# Shaping a nanobody against a GntR-type helix-turn-helix domain

A helical glutamine, flanked by charged residues on one side and a hydrophobic patch on the other, marks this binding site. The target is the GntR-type helix-turn-helix domain of an uncharacterized *Agrobacterium vitis* transcriptional regulator from the TAR-I ttuE-ttuC' intergenic region.

Target sequence: AGRVSAAYHAIRNAIRTNVFPPGYQAAEIEIARQLGMSRTPVHEAMARLQEDGLVRILPKKGIIICAL

Starting nanobody: EVQLVESGGGLVQPGGSLRLSCAASRFPFKNYMMYWVRQAPGKGLEWVSEITAILGTTKYPDSVKGRFTISRDNAKNTLYLQMNSLRPEDTAVYYCAAIYVLRPTSPGGLDFDYRGQGTLVTVSS

Predicted complex (target, then binder):
């Protein structure tokens, strides 16, 4: 399975289950560390996560975990 | 107040096995990366294993890889360390420790948000 798809689903599940708390600002590199992945697939998953309302991308600063 | 309470330490012969537990209370266990660290007599703290909050991804230094297995049970707020093929150099006080998920960490750092009181493991003939 694609690493981007795996990153997307793992992050979505972490948000849905409150493992990633809403309102938290995180660097993509720390998210990648939690997933055991390189930064690239995590970065590429962010557009879809934002489209789904799960994160907000902050240019040059990382992302905010959105409240559901 | 946050509590991390280790148990399962004891005296064991070389080649033996022990299972350590760490009962966590009064904090949101699922939101923490969890660690086992140890301190041998006269030595500093040594990182022994890590388990992430999201996928439960594990990491081990070469000194214990293949012999030790970290695991967690978020429903029971409990962290485990299965130690097999124990050697005298594994003798140490073992601590469980926690860092909040996504907290930036320093390379090689041992700066934990919380650390327990420890449980003694002695490996001796």
């Amino acid at each position: 399975a694609g690493r981007v798809s795996a990153a997307y689903h793992a992050i979505r599940n972490a948000i849905r289950t409150n493992v990633f708390p809403p309102g938290y600002q995180a660097a993509e590199i720390e998210i990648a560390r939690q997933l055991g992945m390189s930064r690239t697939p995590v970065h590429e998953a962010m557009a879809r996560l934002q489209e789904d309302g799960l994160v907000r991308i902050l240019p040059k600063k990382g992302i905010i975990i959105c409240a559901l | 107040e946050v509590q991390l309470v280790e148990s399962g330490g004891g005296l064991v012969q070389p080649g033996g096995s022990l299972r350590l537990s760490c009962a966590a209370s009064r904090f949101p266990f699922k939101n923490y990366m969890m660690y086992w660290v140890r301190q041998a007599p006269g030595k500093g703290l040594e990182w022994v294993s890590e388990i992430t909050a999201i996928l439960g991804t594990t990491k081990y230094p070469d000194s214990v890889k293949g012999r030790f297995t970290i695991s967690r049970d978020n429903a029971k707020n409990t962290l485990y360390l299965q130690m097999n093929s124990l050697r005298p150099e594994d003798t140490a006080v073992y601590y469980c420790a926690a860092i909040y998920v996504l907290r930036p960490t320093s390379p090689g750092g041992l700066d934990f948000d919380y650390r327990g009181q420890g449980t003694l493991v002695t490996v001796s003939s």

All structures and binding outcomes here are computed predictions, untested by experiment. Numbering is sequential along each chain rather than by an antibody scheme.

The glutamine is target Gln34, initially touched by all three binding loops (CDRs). Each mutant is built on and compared with the template, the best design so far.

## Thr57Val and Arg103Lys

Are Thr57Val and Arg103Lys a help, a hindrance, or neither? A predicted help, and both enter the template. In CDR2, Val57 packs against target Gly36, which threonine only grazed, and binder Ile54 gains a backbone hydrogen bond to target Gln34. CDR3 position 103 stays peripheral. Valine plausibly suits the exposed glycine, though neither edit is tested alone.

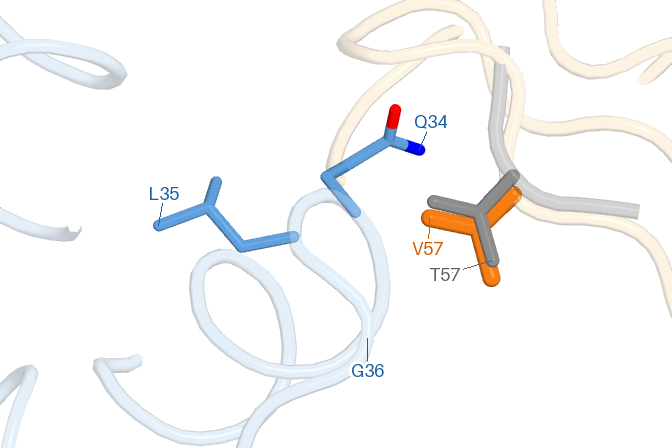
Thr57Val beside target Gln34, Leu35 and Gly36, with the old side chain gray, the new orange and target residues blue. These views use one predicted model apiece and draw its polar contacts as dashes; the text counts only contacts that most of the models share.

## Lys30Phe and Lys103Trp

What would you expect from Lys30Phe with Lys103Trp? Expect much weaker binding. Binder Lys30, in CDR1, hydrogen-bonds to the backbone of target Thr17, while binder Lys103 skims target Tyr24 and Glu30. The doubly aromatic mutant cannot be placed reliably, so its contacts are unknown.

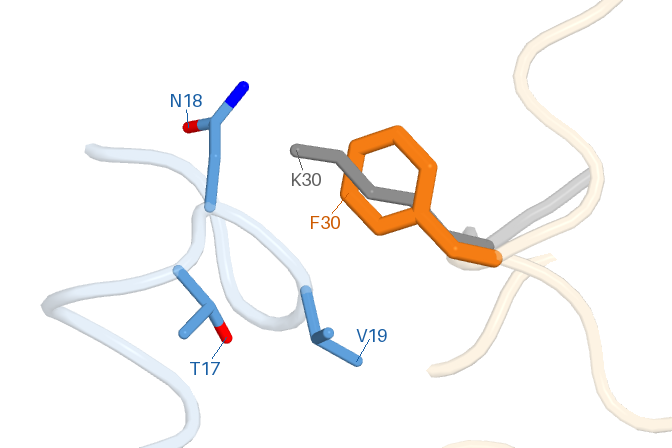
Lys30Phe beside target Thr17, Asn18 and Val19.

## Thr52Ser and Lys103Ile

Should Thr52Ser and Lys103Ile go into affinity maturation? No, they severely undermine predicted binding. CDR2's Thr52 rests on target Gln34 and bonds to its backbone. Serine keeps the hydroxyl without the methyl, but no dependable complex emerges to show which edit matters.

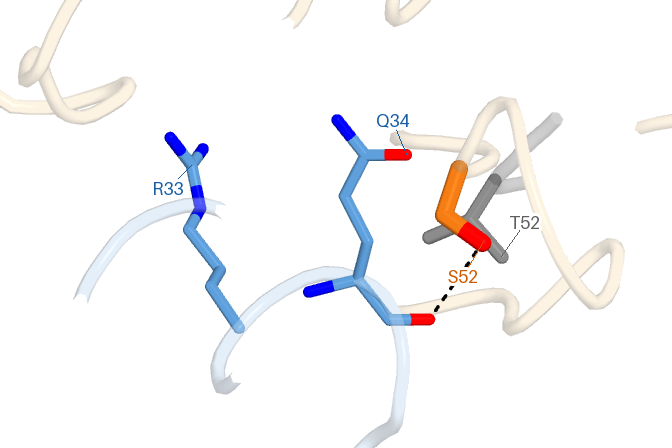
Thr52Ser beside target Arg33 and Gln34.

## Met33Ser and Thr105Tyr

Do Met33Ser and Thr105Tyr gain affinity? No, predicted affinity is about unchanged, and the template stays. In CDR1, Ser33 exchanges methionine's packing on target Arg33 and Gln34 for a hydrogen bond to Gln34. CDR3 gains backbone bonds from Tyr105 to target Glu30 and from Val101 to target Gln34, perhaps offsetting the lost packing.

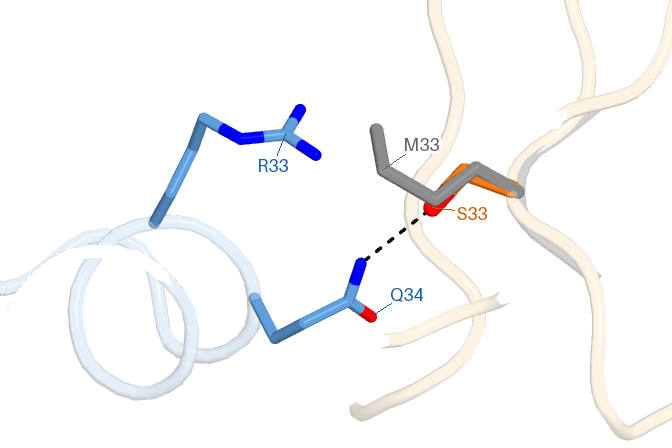
Met33Ser beside target Arg33 and Gln34.

## Thr52His and Val101Ser

Do Thr52His and Val101Ser weaken or strengthen association? They weaken it greatly in the model, leaving no credible arrangement. Both original residues touch target Gln34, and the valine also meets target Phe20. Histidine may fit poorly, or serine may sacrifice useful hydrophobic contact.

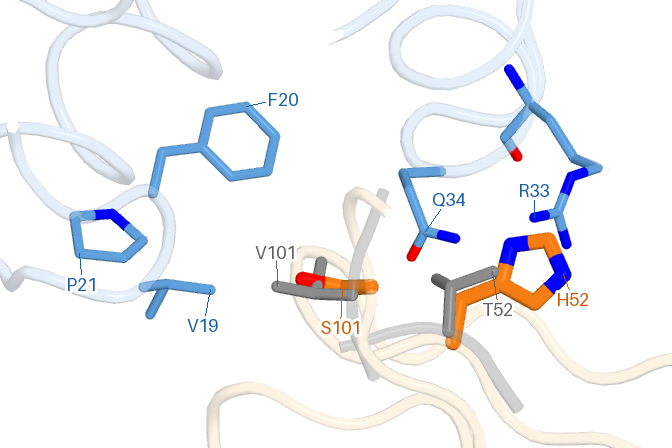
Val101Ser and Thr52His near target Phe20, Arg33 and Gln34.

## Met33Lys, Val57Leu and Val101Trp

Is the Met33Lys, Val57Leu, Val101Trp mutant worse than the template? Yes, it is predicted to be far worse. The original side chains lie against target Phe20, Arg33, Gln34 and Gly36. Crowding or repulsion from that arginine is conceivable, but the new placement is too uncertain to tell.

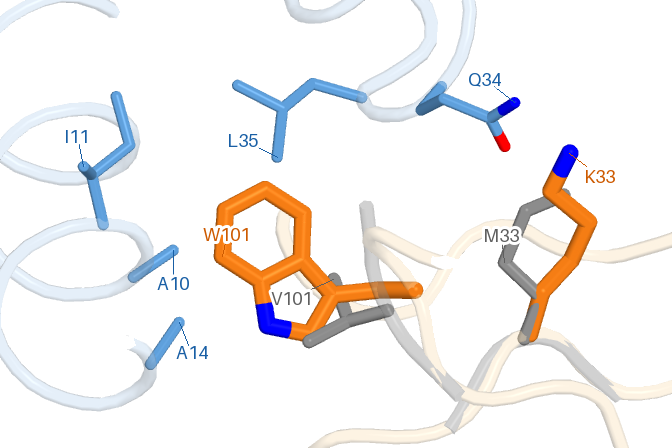
Val101Trp and Met33Lys, with the old binder laid onto the new pose, near target Ala10, Ile11, Ala14, Gln34 and Leu35.

## Met33Glu, Leu102Thr and Lys103Gln

What is your verdict on Met33Glu, Leu102Thr and Lys103Gln? A major predicted hindrance. CDR3's Leu102 covers target Phe20, Tyr24, Ala26, Glu30 and Ile31. Smaller, polar threonine probably covers this surface poorly, although three edits and an unreliable structure leave the cause open.

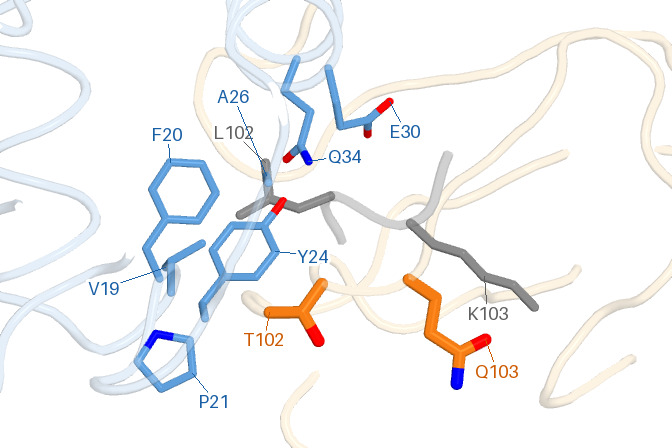
Leu102Thr and Lys103Gln near target Phe20, Tyr24, Ala26 and Glu30.

## Lys30Arg, Met33Asn and Thr52Leu

What should follow from Lys30Arg, Met33Asn and Thr52Leu? Expect stronger binding; all three join the template. Target Gln34 gains hydrogen bonds with binder Asn33 and the Val101 backbone, and binder Leu102 reaches target Pro21.

Binder Arg30 and Leu52 only brush the target, and hydrogen bonds from binder positions 30, 31, 52 and 53 disappear. Suitable partners for the glutamine's amide may matter more than the number of bonds, but no single edit can take credit.

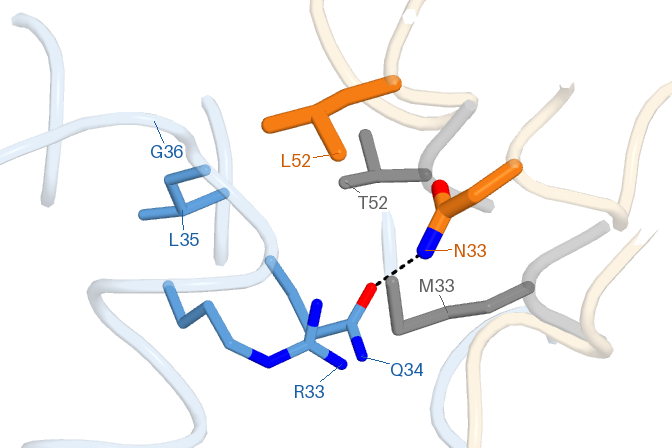
Thr52Leu and Met33Asn beside target Arg33, Gln34, Leu35 and Gly36.

## Glu50Asp, Leu55Met and Ser106Thr

Should Glu50Asp, Leu55Met and Ser106Thr be carried forward? No, predicted binding slips slightly. CDR2's Met55 keeps leucine's contacts with target Ala10 and Leu35 and adds Met37. Binder positions 50 (CDR2) and 106 (CDR3) make no lasting contact before or after, so the contacts leave the dip unexplained.

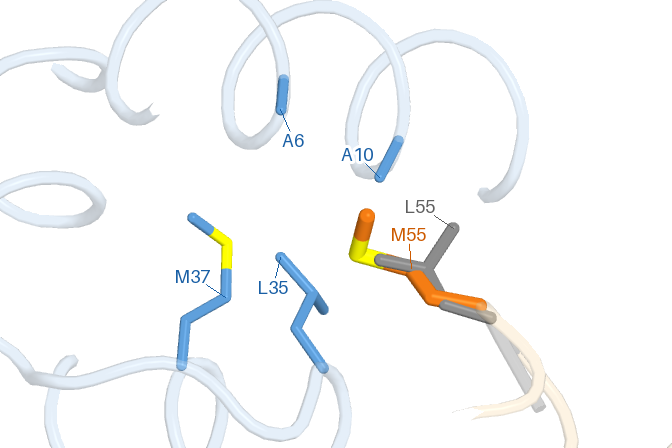
Leu55Met beside target Ala6, Ala10, Leu35 and Met37.

## Glu50Asp, Leu55Met and Gly109Ser

Do Glu50Asp, Leu55Met and Gly109Ser raise affinity? No, computed affinity holds roughly level, and they are set aside. Binder Met55 adds target Ala6 and Met37, while Asp50 and CDR3's Ser109 stay off the interface. Binder Asn33 and Val101 lose their bonds to target Gln34, possibly cancelling any gain.

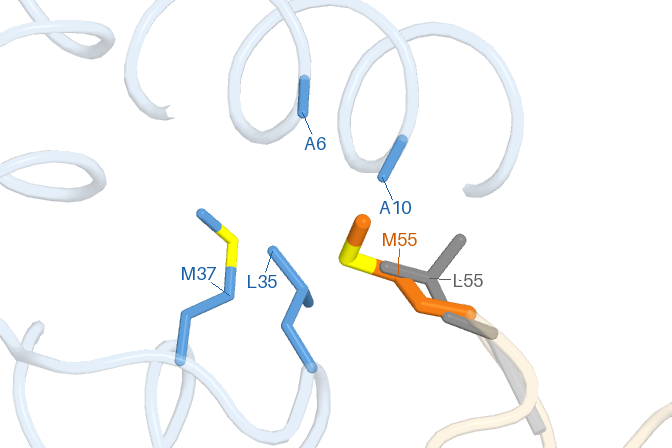
Leu55Met with target Ala6, Ala10, Leu35 and Met37.

## Asn33Asp, Leu52Thr and Val57Arg

Do Asn33Asp, Leu52Thr and Val57Arg loosen or tighten association? They loosen it sharply in the prediction, with no trustworthy binding mode. Threonine has worked at binder position 52 before, so suspicion falls on the new charges: aspartate removes a hydrogen-bond donor beside target Gln34, and arginine replaces compact packing on target Gly36.

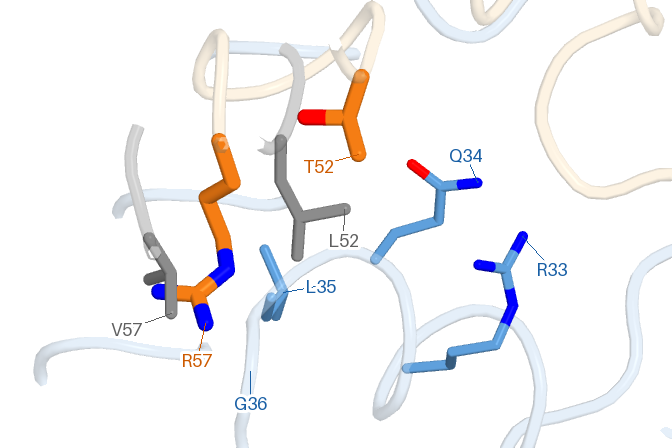
Val57Arg and Leu52Thr near target Arg33, Gln34, Leu35 and Gly36.

## Glu50Asp and Leu55Met

Is the Glu50Asp, Leu55Met mutant worse than the template? No, predicted binding is comparable, and the template stands. Binder Met55 again adds target Ala6 and Met37, but binder Asn33 and Leu102 release target Gln34 and Pro21, respectively. By comparison, adding Ser106Thr to this pair seems mildly costly, and adding Gly109Ser neutral.

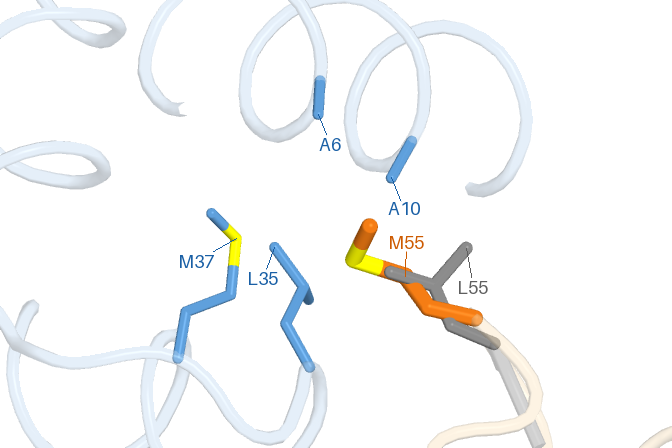
Leu55Met near target Ala6, Ala10, Leu35 and Met37.

## Val57Asn and Thr105Val

Do Val57Asn and Thr105Val help, hinder, or do neither? They hinder predicted binding. Binder Asn57 trades packing for hydrogen bonds to the backbone of target Leu35 and Gly36. In this template, binder Thr105 bonds to target Glu30 and Arg33; valine, lacking the hydroxyl, merely leans on the arginine. Binder Asn33 and Val101 also lose their bonds to target Gln34, so the new bonds apparently fail to repay the losses.

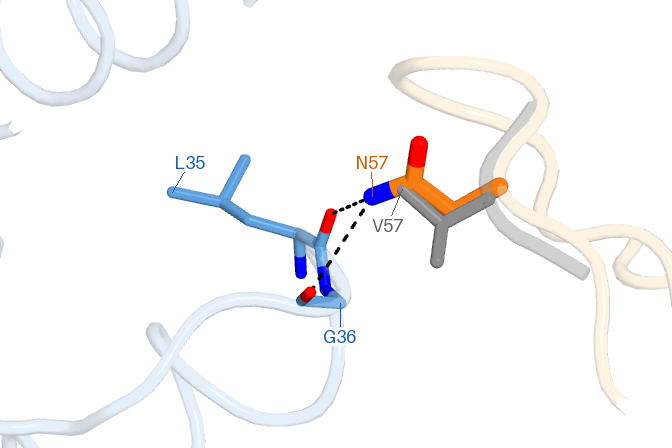
Val57Asn beside target Leu35 and Gly36.

## Leu55Met, Tyr100Ser and Ser106Thr

What would you expect of Leu55Met, Tyr100Ser and Ser106Thr? Expect much stronger binding; this becomes the template. Binder Met55 adds target Met37, binder Asn31 settles against target Val19, and binder Thr105 gains packing and a backbone bond with target Glu30.

Binder positions 100 and 106 have no persistent target contact before or after. Tyr100Ser, the only edit not already tried, might let CDR3 sit better, but no mutant isolates it.

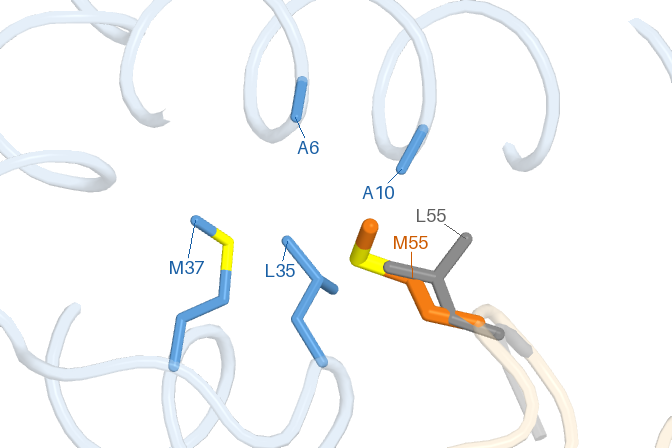
Leu55Met alongside target Ala6, Ala10, Leu35 and Met37.

## Leu52Ser, Val101Pro and Thr105His

Do Leu52Ser, Val101Pro and Thr105His belong in affinity maturation? No, predicted binding falls steeply, and no convincing complex forms. Proline lacks a backbone NH and could disrupt binder Val101's bond to target Gln34. Histidine may spoil threonine's fit against target Glu30, while serine replaces a lightly touching leucine.

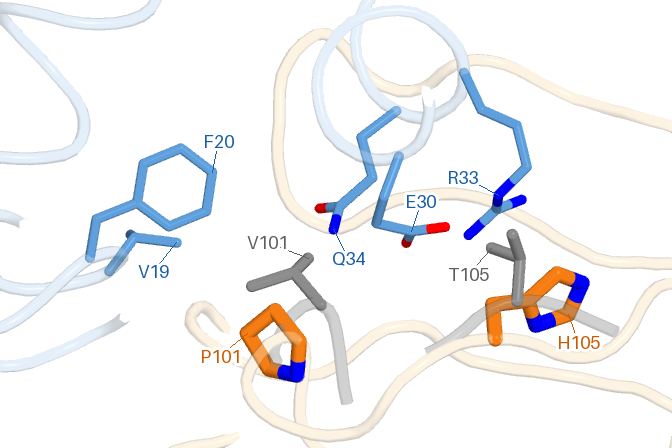
Val101Pro and Thr105His near target Phe20, Glu30, Arg33 and Gln34.

## Leu52Thr, Met55Leu and Val57Thr

Do the reversions Leu52Thr, Met55Leu and Val57Thr gain affinity? No, they greatly reduce modelled affinity. Both threonines bond to the target backbone, and binder Glu50 forms a salt bridge with target Arg33. However, binder Leu55 misses target Met37, binder Asn33 releases target Gln34, and binder Thr105 loses packing on target Glu30. The added polar contacts seem a poor exchange.

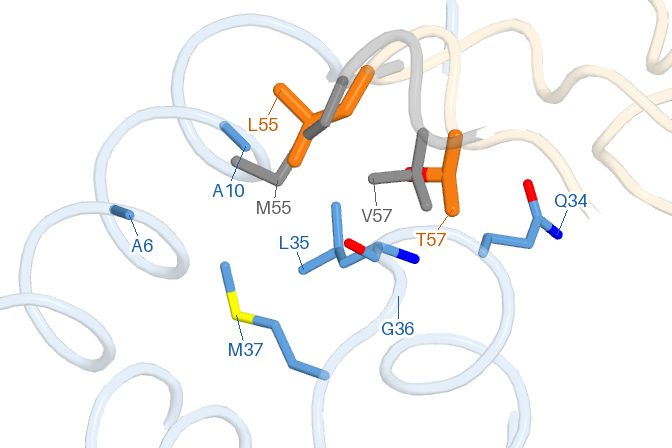
Met55Leu and Val57Thr near target Ala10, Leu35, Gly36 and Met37.

## Met55Ile and Val57Met

Do Met55Ile and Val57Met weaken or strengthen association? They are predicted to weaken it greatly. Binder Met57 still covers target Gly36, but the shorter, branched Ile55 keeps only target Leu35, losing Ala10 and Met37. Binder Thr105 also loses its bonds to target Glu30, suggesting that CDR2 changes shift the wider interface.

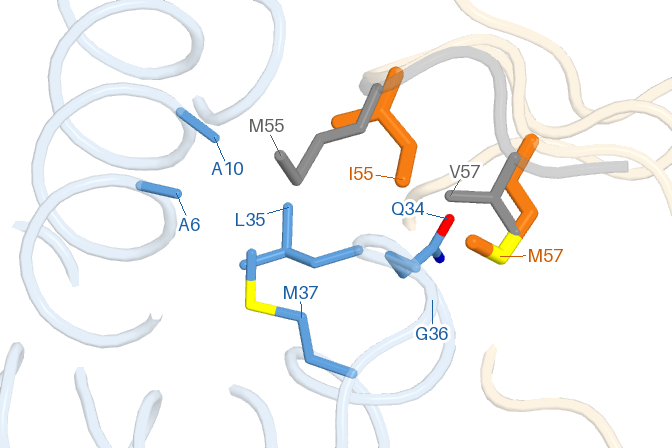
Met55Ile and Val57Met near target Ala10, Leu35, Gly36 and Met37.

## Ile54Leu, Met55Glu and Val57Leu

Is the Ile54Leu, Met55Glu, Val57Leu mutant worse than the template? Yes, far worse by prediction. Binder Leu54 keeps target Phe20 but exchanges Val19 and Leu35 for Gln34. Binder Glu55 retains only target Leu35, its charge probably unsuited to this hydrophobic patch. Binder Leu57 makes just glancing contact, and Thr105 again loses its bonds to target Glu30.

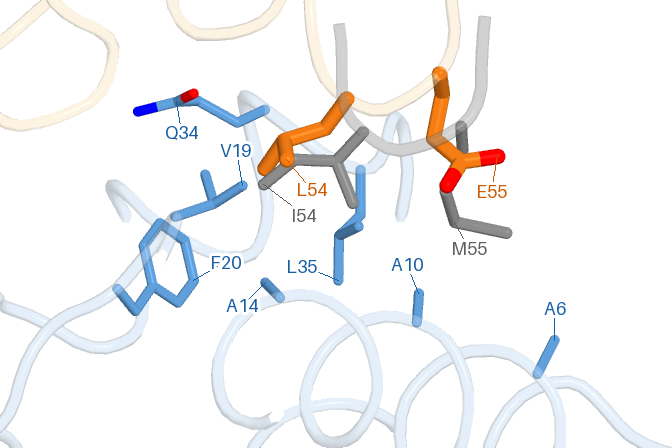
Ile54Leu and Met55Glu near target Ala10, Val19, Phe20, Gln34 and Leu35.

## What this target wants

The best design comes from the Leu55Met, Tyr100Ser and Ser106Thr step and also carries Lys30Arg, Met33Asn, Thr52Leu, Val57 in place of threonine, and Arg103Lys. Its interface is confidently modelled, and its predicted binding is far better than at the start.

Final nanobody: EVQLVESGGGLVQPGGSLRLSCAASRFPFRNYNMYWVRQAPGKGLEWVSEILAIMGVTKYPDSVKGRFTISRDNAKNTLYLQMNSLRPEDTAVYYCAAISVLKPTTPGGLDFDYRGQGTLVTVSS

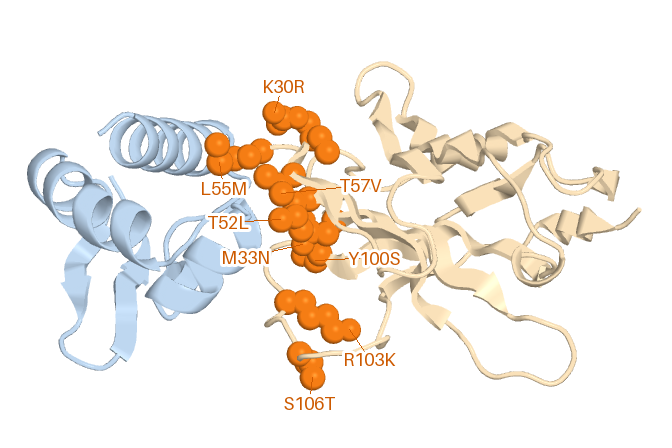
The final complex, with the target pale blue, the binder pale orange and side chains that differ from the start as orange spheres.

The predictions favor a closely fitted hydrophobic CDR2: Ile54 on target Val19, Phe20 and Leu35, a long, flexible Met55 reaching target Ala10, Leu35 and Met37, and a compact Val57 over target Gly36. CDR3's Leu102 adds nonpolar contact with target Pro21 and Tyr24. Binder Met55 brings a predicted gain only in the company of Ser100 and Thr106, so these are best kept together.

For the polar part of the site, they favor neutral partners: binder Asn33 and the Val101 backbone for target Gln34, and the small, hydroxyl-bearing Thr105 for target Glu30.

Although the evidence comes from combined edits, the predictions disfavor charge at binder positions 33, 55 and 57, and replacement of binder Val57 or Val101. They also give little reason to chase the salt bridge from binder Glu50 to target Arg33, which appears in several much poorer mutants and is absent from the best design.